Designing a minibinder against a bacterial HEPN domain-containing protein

A glutamate near the end of the target chain sits one helical turn from an arginine, presenting opposite charges side by side. The target is a bacterial HEPN domain-containing protein, and the binder is an 89-residue helical miniprotein. All structures and changes in binding described here are computed predictions, with no measurement behind them.

Target sequence: MNVDEQTFLIKSVECLEGAGSEYANGRYNNCANRCYYACFQAAVYALASAGIRPTMQWGHGFVQAQFIGELINRQKRYPTDVRDVLERTYALRETADYEVGHVSNTQASRALRRARTFVTAIQVRGAERS

Starting binder sequence: MSRAERDEDIVLRVAYEVALKALGGDDPPSGEALVAEVRRRAPSTEIKVRILRILVKVFALDGWTAHVRAFRRELARAERRLARERAAR

This is the structural model for those sequences.
């Protein structure tokens, strides 16, 4: 058992709560940012719990490829609707952080719903394994 | 598909959907309402115990104390029932 693994899940849930708060206050760029990091940290938790770790560091490319390849495709243990969430939230966060446009209410609401779906699926799977 | 795999699918599906109704919604059902749903969807006491153990952990992590209490009350009853069922075999 590794306490670092559980820390990722705790941070994920905290980020998701933060995303909800940002959305409720109309700060949609921040909501998108928090949604991505909530999903990223949950995915890291899921991978670490499965014994999958990077050689160097946790990066988006490694996490996305391993989550899809190992956890979704080979193990088939998550609902179909979570397959694209990490990539979709990543793309929206890129818009929020680096483009002159703004994340809309609708985009933020969708991201929040998708992020909650993603994190909940990982929480449930992790809790079943304990 | 084996019996164990079918049971696991039910456990994960029910736990996921019940959790999302509260954690993913604007107007979360009470813990008691979610317990009632678990009772309806769990085909056996063993599966009910497994679902409730997951829900306790998930809702505790998210800090939903009232829901955790409702799930723990039902879990305690289900565990006692399961022990009686096993003793009767």
């Amino acid at each position: 058992m590794n306490v670092d693994e559980q820390t990722f899940l705790i941070k994920s849930v905290e980020c998701l709560e933060g995303a909800g708060s940002e959305y409720a206050n109309g700060r949609y760029n921040n909501c998108a940012n928090r949604c991505y990091y909530a999903c990223f940290q949950a995915a890291v938790y899921a991978l670490a719990s499965a014994g999958i770790r990077p050689t160097m560091q946790w990066g988006h490319g490694f996490v996305q490829a391993q989550f899809i390849g190992e956890l979704i495709n080979r193990q088939k243990r998550y609902p179909t609707d979570v397959r694209d969430v990490l990539e979709r939230t990543y793309a929206l966060r890129e818009t929020a952080d680096y483009e002159v446009g703004h994340v809309s209410n609708t985009q933020a609401s969708r991201a929040l719903r998708r992020a909650r779906t993603f994190v909940t699926a990982i929480q449930v799977r992790g809790a079943e394994r304990s | 598909m084996s019996r164990a795999e079918r049971d696991e699918d039910i456990v994960l599906r029910v736990a996921y959907e019940v959790a999302l109704k509260a954690l993913g919604g604007d107007d979360p059902p009470s813990g008691e309402a979610l317990v009632a749903e678990v009772r309806r969807r769990a085909p056996s006491t063993e599966i009910k115990v497994r679902i409730l153990r997951i829900l306790v952990k998930v809702f505790a992590l998210d800090g939903w104390t009232a829901h955790v209490r409702a799930f723990r009350r039902e879990l305690a009853r289900a565990e006692r029932r399961l022990a009686r069922e096993r003793a009767a075999r």

That glutamate is target E128, and its neighbour is R125. Their helix, from R116 onward, meets E8, L12, Y16, L20 and L23 of binder helix 1, along with I54, K57, V58 and D62 of binder helix 3. Binder L61 reaches a separate hydrophobic patch, target L9, I10 and V13. Every mutation is made in the current lead, the best binder so far, beginning with this design.

The first variant, L23I, is predicted to be deleterious. The leucine lies against target R116 and hydrogen-bonds to it through the backbone, whereas isoleucine only grazes R116 and T120. Binder R50 gains a salt bridge to target E128, but binder D62 loses its bridge to target R116. Branching close to the backbone may fit less well here.

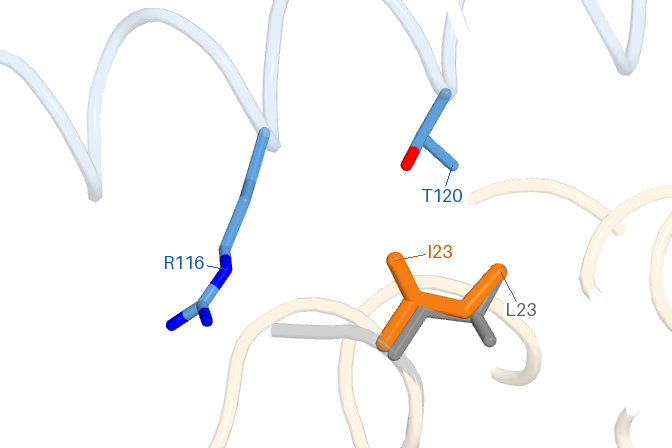
L23I beside target R116 and T120, with the old side chain gray, the new one orange and target residues blue. Dashes in these pictures mark polar contacts in a single prediction; the description keeps to bonds found in a majority of the models.

With E8A, L20M and L23P, the modelled interaction gets weaker. Alanine gives up a salt bridge to target R125, methionine keeps target T117 and T120 but loses R116, and proline hardly reaches that arginine. Binder D62 also loses its salt bridge. Proline may distort helix 1, though the three effects cannot be separated.

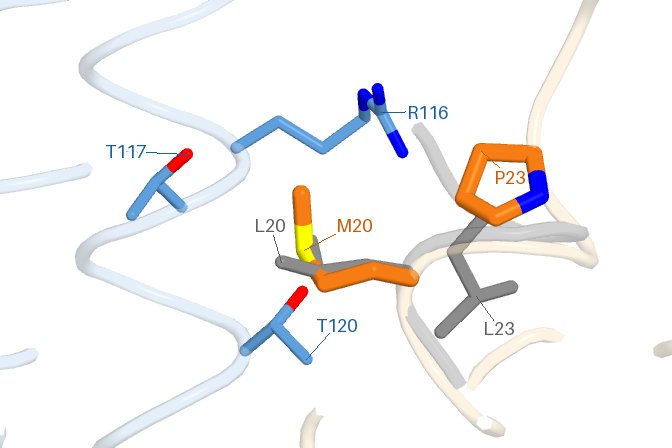
L20M and L23P with target R116, T117 and T120.

Combining E8R with L61F is predicted to be beneficial, and this variant becomes the current lead. The charge reversal moves the salt bridge from target R125 to E128, leaving a like charge nearby in either arrangement. Phenylalanine covers the same hydrophobic patch as leucine. The gain comes despite binder L23 losing its packing, and D62 its salt bridge, with target R116.

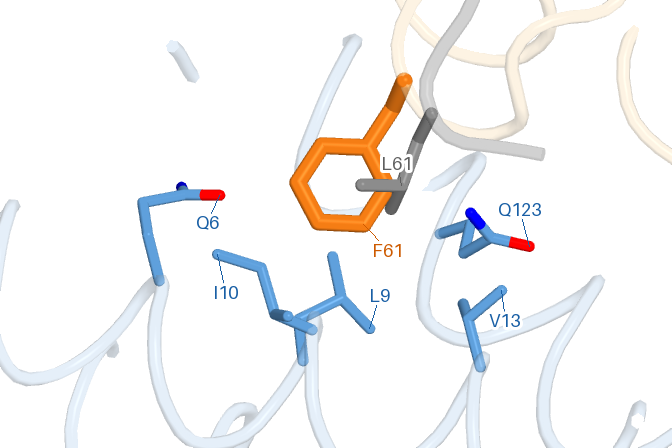
L61F among target Q6, L9, I10, V13 and Q123.

R8E makes the modelled interaction weaker. The restored glutamate pairs with target R125 and again sits close to target E128. Since binder F61 stays in place, this variant isolates position 8, suggesting that pairing with the target's glutamate is worth more than pairing with its arginine.

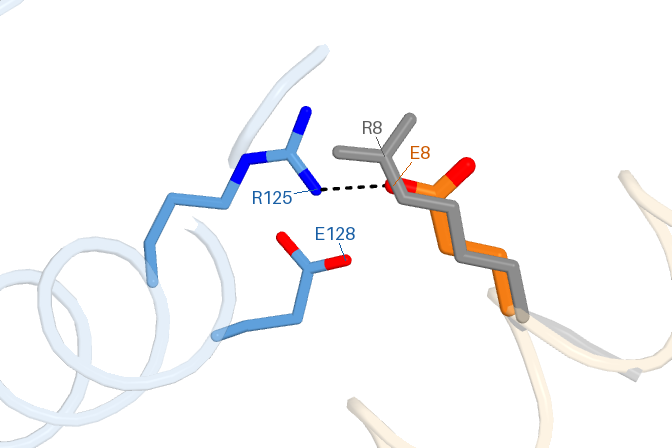
R8E beside target R125 and E128.

R50F and F61I, both in helix 3, are predicted to be deleterious together. Position 50 loses only a marginal contact with target E128. Isoleucine at 61 withdraws from target L9, I10 and V13 and merely brushes Q6 and Q123, so lost hydrophobic burial is a plausible cause.

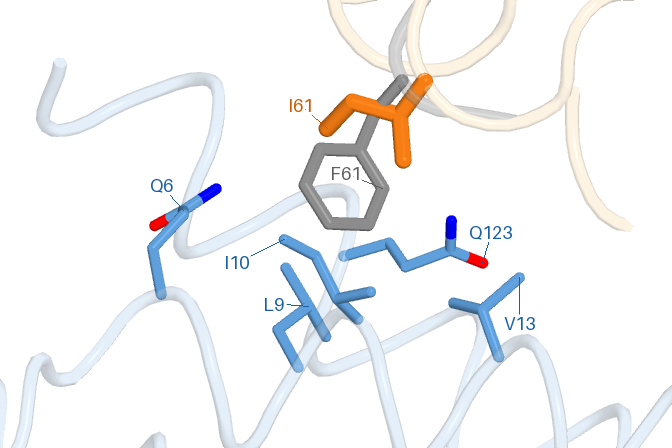
F61I with target Q6, L9, I10, V13 and Q123.

With K21L in helix 1, the modelled interaction gets stronger, and the mutation is carried forward. Neither lysine nor leucine contacts the target steadily. Elsewhere, binder R8 now rests against target E128, and binder Y16 hydrogen-bonds to target D81. The effect may be indirect, since contacts at position 21 do not explain it.

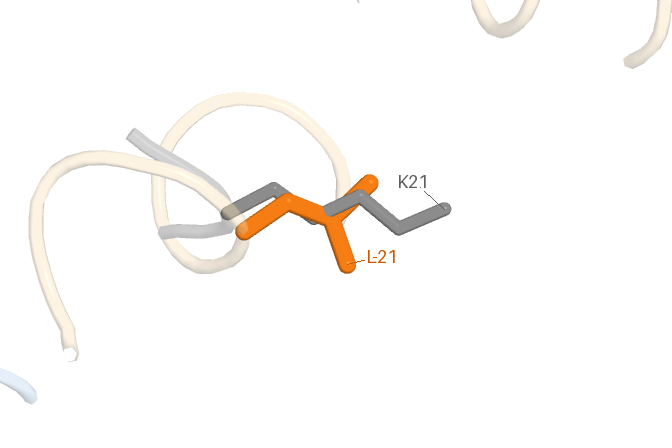
K21L, with no target residue close enough to be drawn.

Y16L with I54N is predicted to be strongly deleterious. In the current lead, the tyrosine contacts target P79, D81, T117 and A121, while the isoleucine lies across target V124, A127 and E128. The variant cannot be placed reliably on the target, so its contacts are unknown, and either mutation could be responsible.

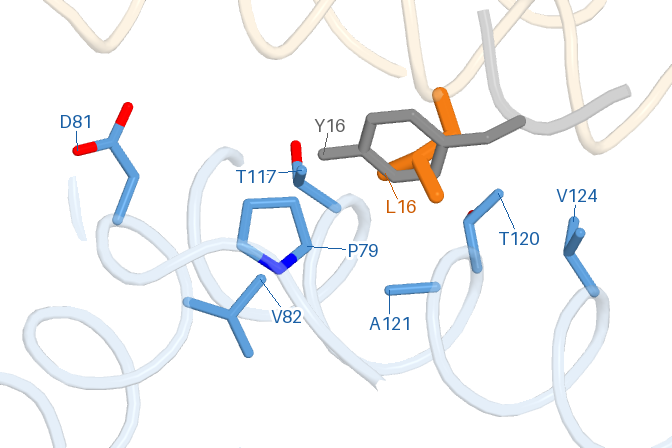
Y16L with target residues including P79, D81, T117 and A121.

The pair L12N and L23Q makes the modelled interaction much weaker. Asparagine trades packing against target R125 and E128 for a hydrogen bond to E128, and glutamine bonds to target T120. A salt bridge from binder loop residue D26 to target R116 disappears. Polar groups must shed water to form such bonds, which may leave too little gain to replace hydrophobic packing.

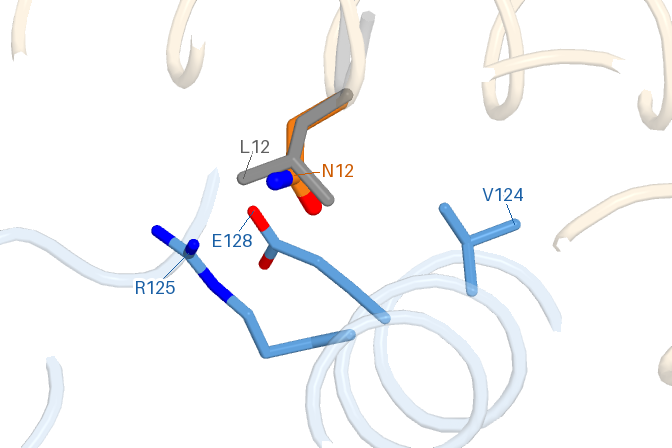
L12N beside target V124, R125 and E128.

For L23D with G24W, the predicted effect is strongly deleterious. Tryptophan settles against target R116, which glycine only skimmed, but aspartate makes little contact and binder D26 loses its salt bridge. The added bulk or the extra negative charge may disturb the adjoining loop.

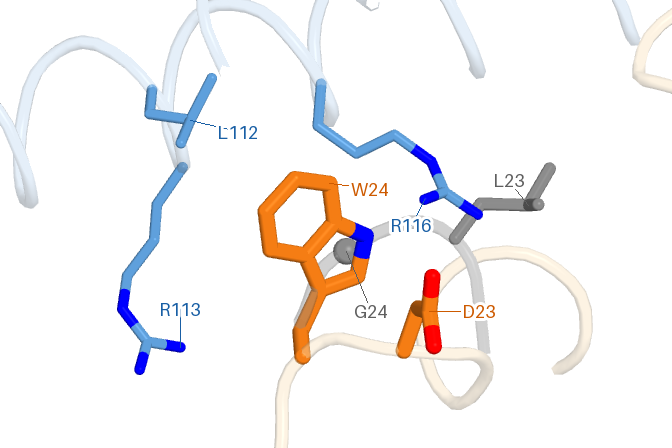
G24W and L23D near target L112, R113 and R116, with the old binder laid onto the new pose.

I10T, F61L and D62N together are predicted to be beneficial, and all three enter the current lead. Binder position 10 has no steady target contact before or after. Leucine at 61 keeps target L9 and V13 and exchanges target I10 for Q123, while asparagine preserves the hydrogen bond to Q123 without a charge. These modest shifts do not reveal which mutation helps.

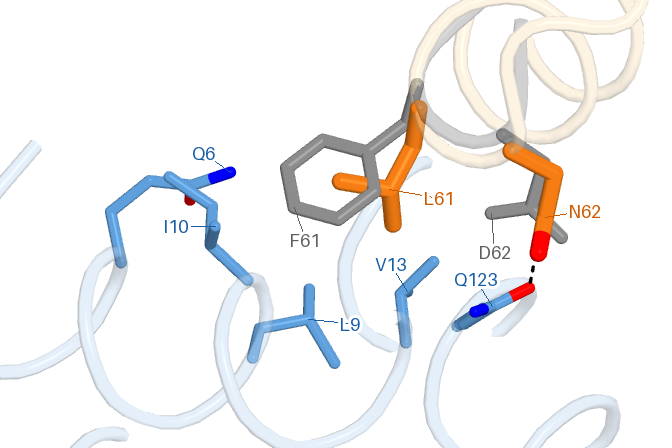
F61L and D62N with target Q6, L9, I10, V13 and Q123.

L23Y is predicted to be neutral and is not kept. Tyrosine leans on target R116, where leucine made only glancing contact. Binder A15 gains packing with target V124 and binder K57 a hydrogen bond to target S130, but binder D26 loses its salt bridge. The gains and the loss may cancel.

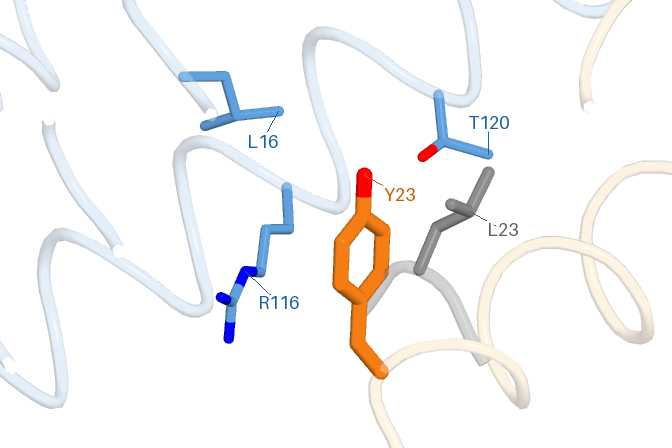
L23Y near target L16, R116 and T120, with the old binder laid onto the new pose.

After L20A and N62T, the modelled interaction is much weaker. Alanine is too short to reproduce leucine's packing against target T117 and T120. Threonine loses the hydrogen bond to target Q123, and binder L61 also stops packing there. Both losses may matter, and a new bond from binder K57 to target S130 does not compensate.

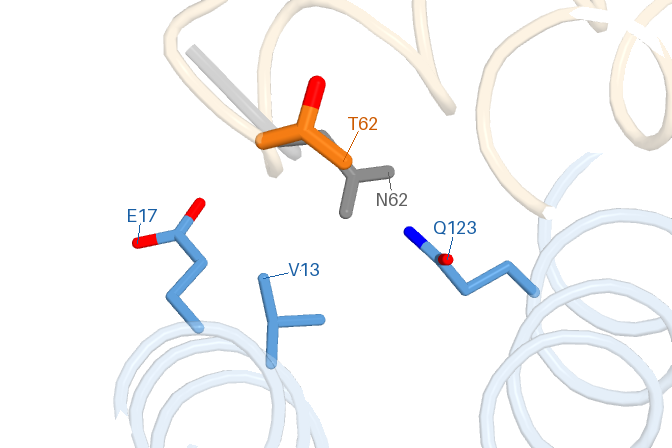
N62T beside target V13, E17 and Q123.

The variant carrying Y16I, L20Q and G24Q is predicted to be strongly deleterious. Isoleucine still meets target P79 and A121, glutamine at 20 retains the packing and bonds to the backbone of target T117, and glutamine at 24 makes no steady contact. However, binder R8 and D26 both lose their salt bridges, suggesting that helix 1 sits differently.

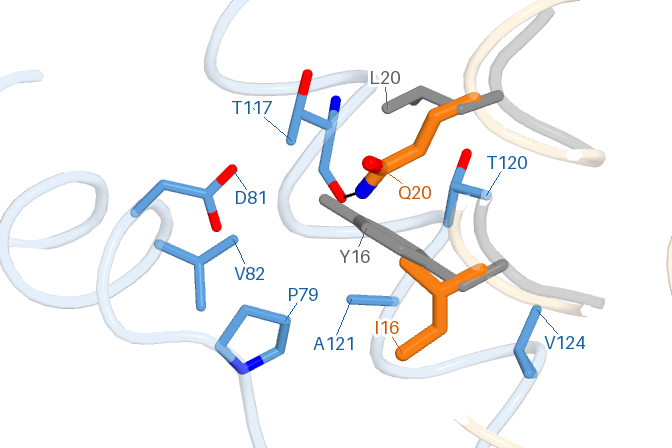
Y16I and L20Q with target residues including P79, T117, T120 and A121.

D26E, I54K and L61I leave the modelled interaction much weaker. Glutamate keeps the charge but loses target R116. Lysine scarcely meets target V124, A127 and E128, and isoleucine only skims the patch around target L9. Binder K57 also loses its bond to the backbone of target A127. A charge facing nonpolar surface is probably costly, but it is only one of several changes.

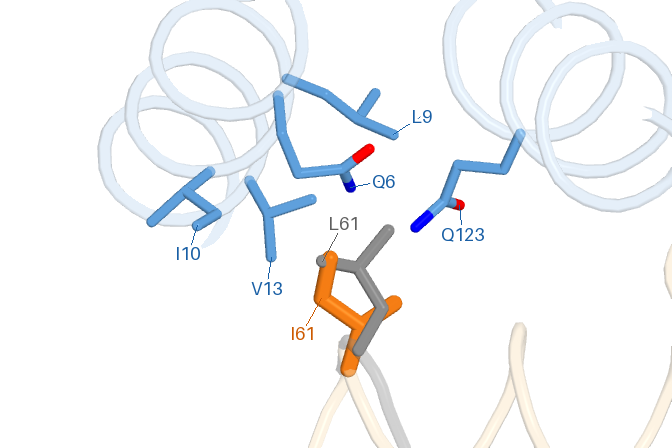
L61I among target Q6, L9, I10, V13 and Q123.

Y16L alone is predicted to be neutral, and the current lead keeps tyrosine. Leucine loses target P79 but holds T120 and A121, while binder K57 gains a bond to target S130. The aromatic ring thus seems dispensable. This points to I54N as the likelier problem in the earlier pair, although the lead has since changed.

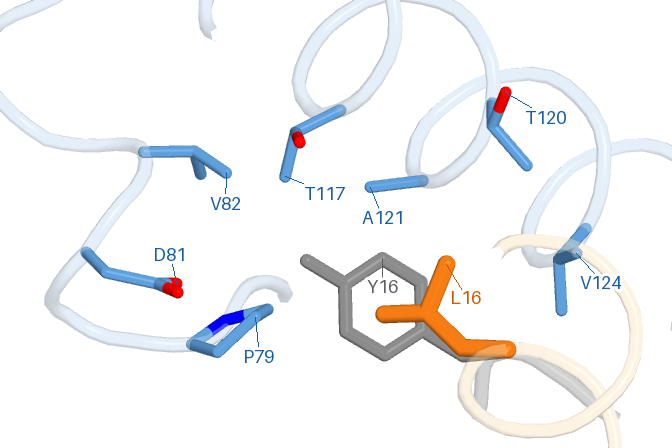
Y16L with target residues including P79, T120 and A121.

Together, L23D, G25E and V58N are predicted to be strongly deleterious. No trustworthy arrangement of the complex emerges, so new contacts cannot explain the result. In the current lead, binder L23 and G25 touch the target lightly, whereas V58 sits against target Q123 and V124. Making that valine polar may be costly, as may crowding acids near binder D26.

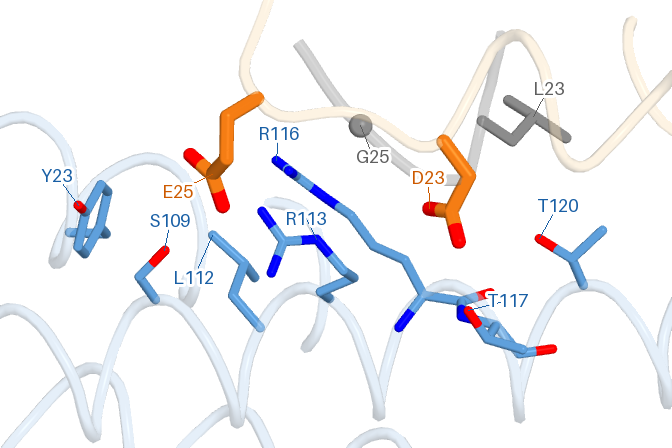
L23D and G25E near target R113, R116 and T120, with the variant laid onto the earlier design's pose.

With L20F, L23V and K57L, the modelled interaction gets weaker. Phenylalanine extends its packing to target P79 and A121, and valine meets target R116. However, position 57 loses its hydrogen bond to the backbone of target A127, and binder D26 loses its salt bridge. The added nonpolar contact apparently fails to repay these polar losses.

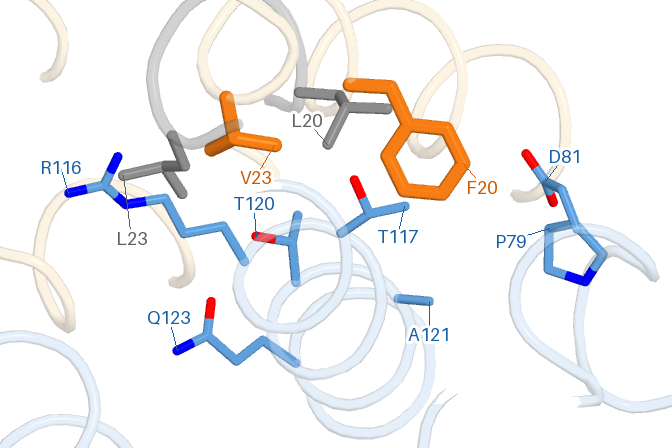
L20F and L23V with target residues including P79, R116, T117 and T120.

A19S in helix 1 leaves the modelled interaction about the same and is not adopted. Alanine and serine both lie at the fringe of target T120 and V124, so the hydroxyl seems tolerated. Binder K57 again gains a bond to target S130 without evident benefit.

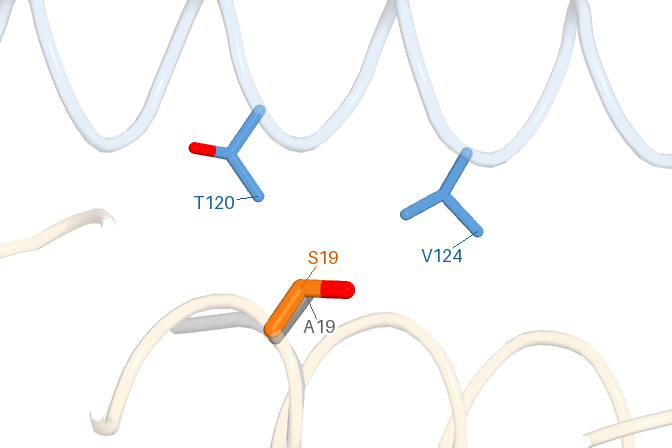
A19S beside target T120 and V124.

The combination of R8I, V58L and L61K is predicted to be strongly deleterious. Isoleucine forfeits the salt bridge to target E128, leucine keeps target Q123 but loses V124, and lysine leaves the hydrophobic patch to hydrogen-bond with target Q6. Binder I54 loses packing against target V124 and A127, while binder D9 pairs with target R77, suggesting that the binder has shifted.

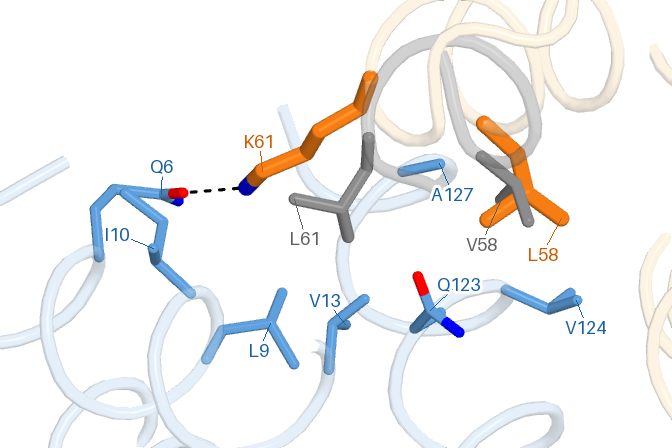
L61K and V58L with target residues including Q6, L9, V13, Q123 and V124.

The best design is therefore the lead formed by I10T, F61L and D62N. It differs from the start by E8R, I10T, K21L and D62N, with position 61 back at leucine. Its modelled interaction is much stronger than that of the starting design, and its interface is predicted with confidence.

Final binder sequence: MSRAERDRDTVLRVAYEVALLALGGDDPPSGEALVAEVRRRAPSTEIKVRILRILVKVFALNGWTAHVRAFRRELARAERRLARERAAR

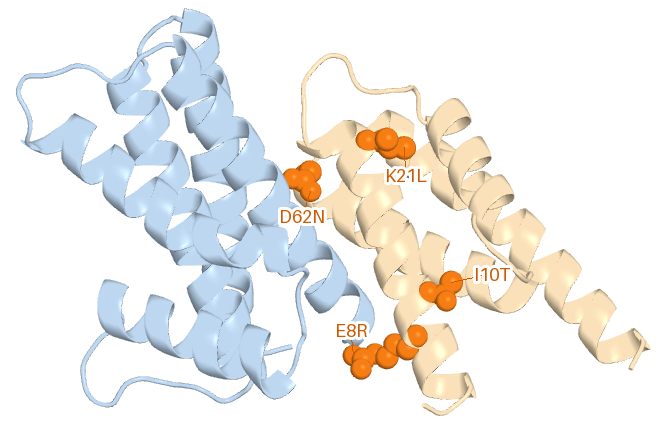
The final complex, with the target pale blue, the binder pale orange and side chains that differ from the start as orange spheres.

Against this target, the predictions favor a hydrophobic binder face edged with polar contacts. On helix 1, L12 lies against target R125 and E128, tyrosine or leucine at 16 covers target T120 and A121, and binder L20 meets target T117 and T120. On helix 3, I54 and V58 flank target V124, and leucine or phenylalanine at 61 covers target L9 and V13. At the edges, the best-supported preference is arginine over glutamate at 8, facing target E128. The favored design also pairs binder D26 with target R116, binder K57 with the backbone of target A127, and binder N62 with target Q123, and it has leucine at 21, off the interface.

The predictions disfavor polar or charged residues at binder positions 12, 54, 58 and 61, alanine at 20, isoleucine at 23 or 61, and changes that trade away the salt bridges. Most of these warnings come from combined mutations, so the overall pattern is firmer than the verdict on any single position.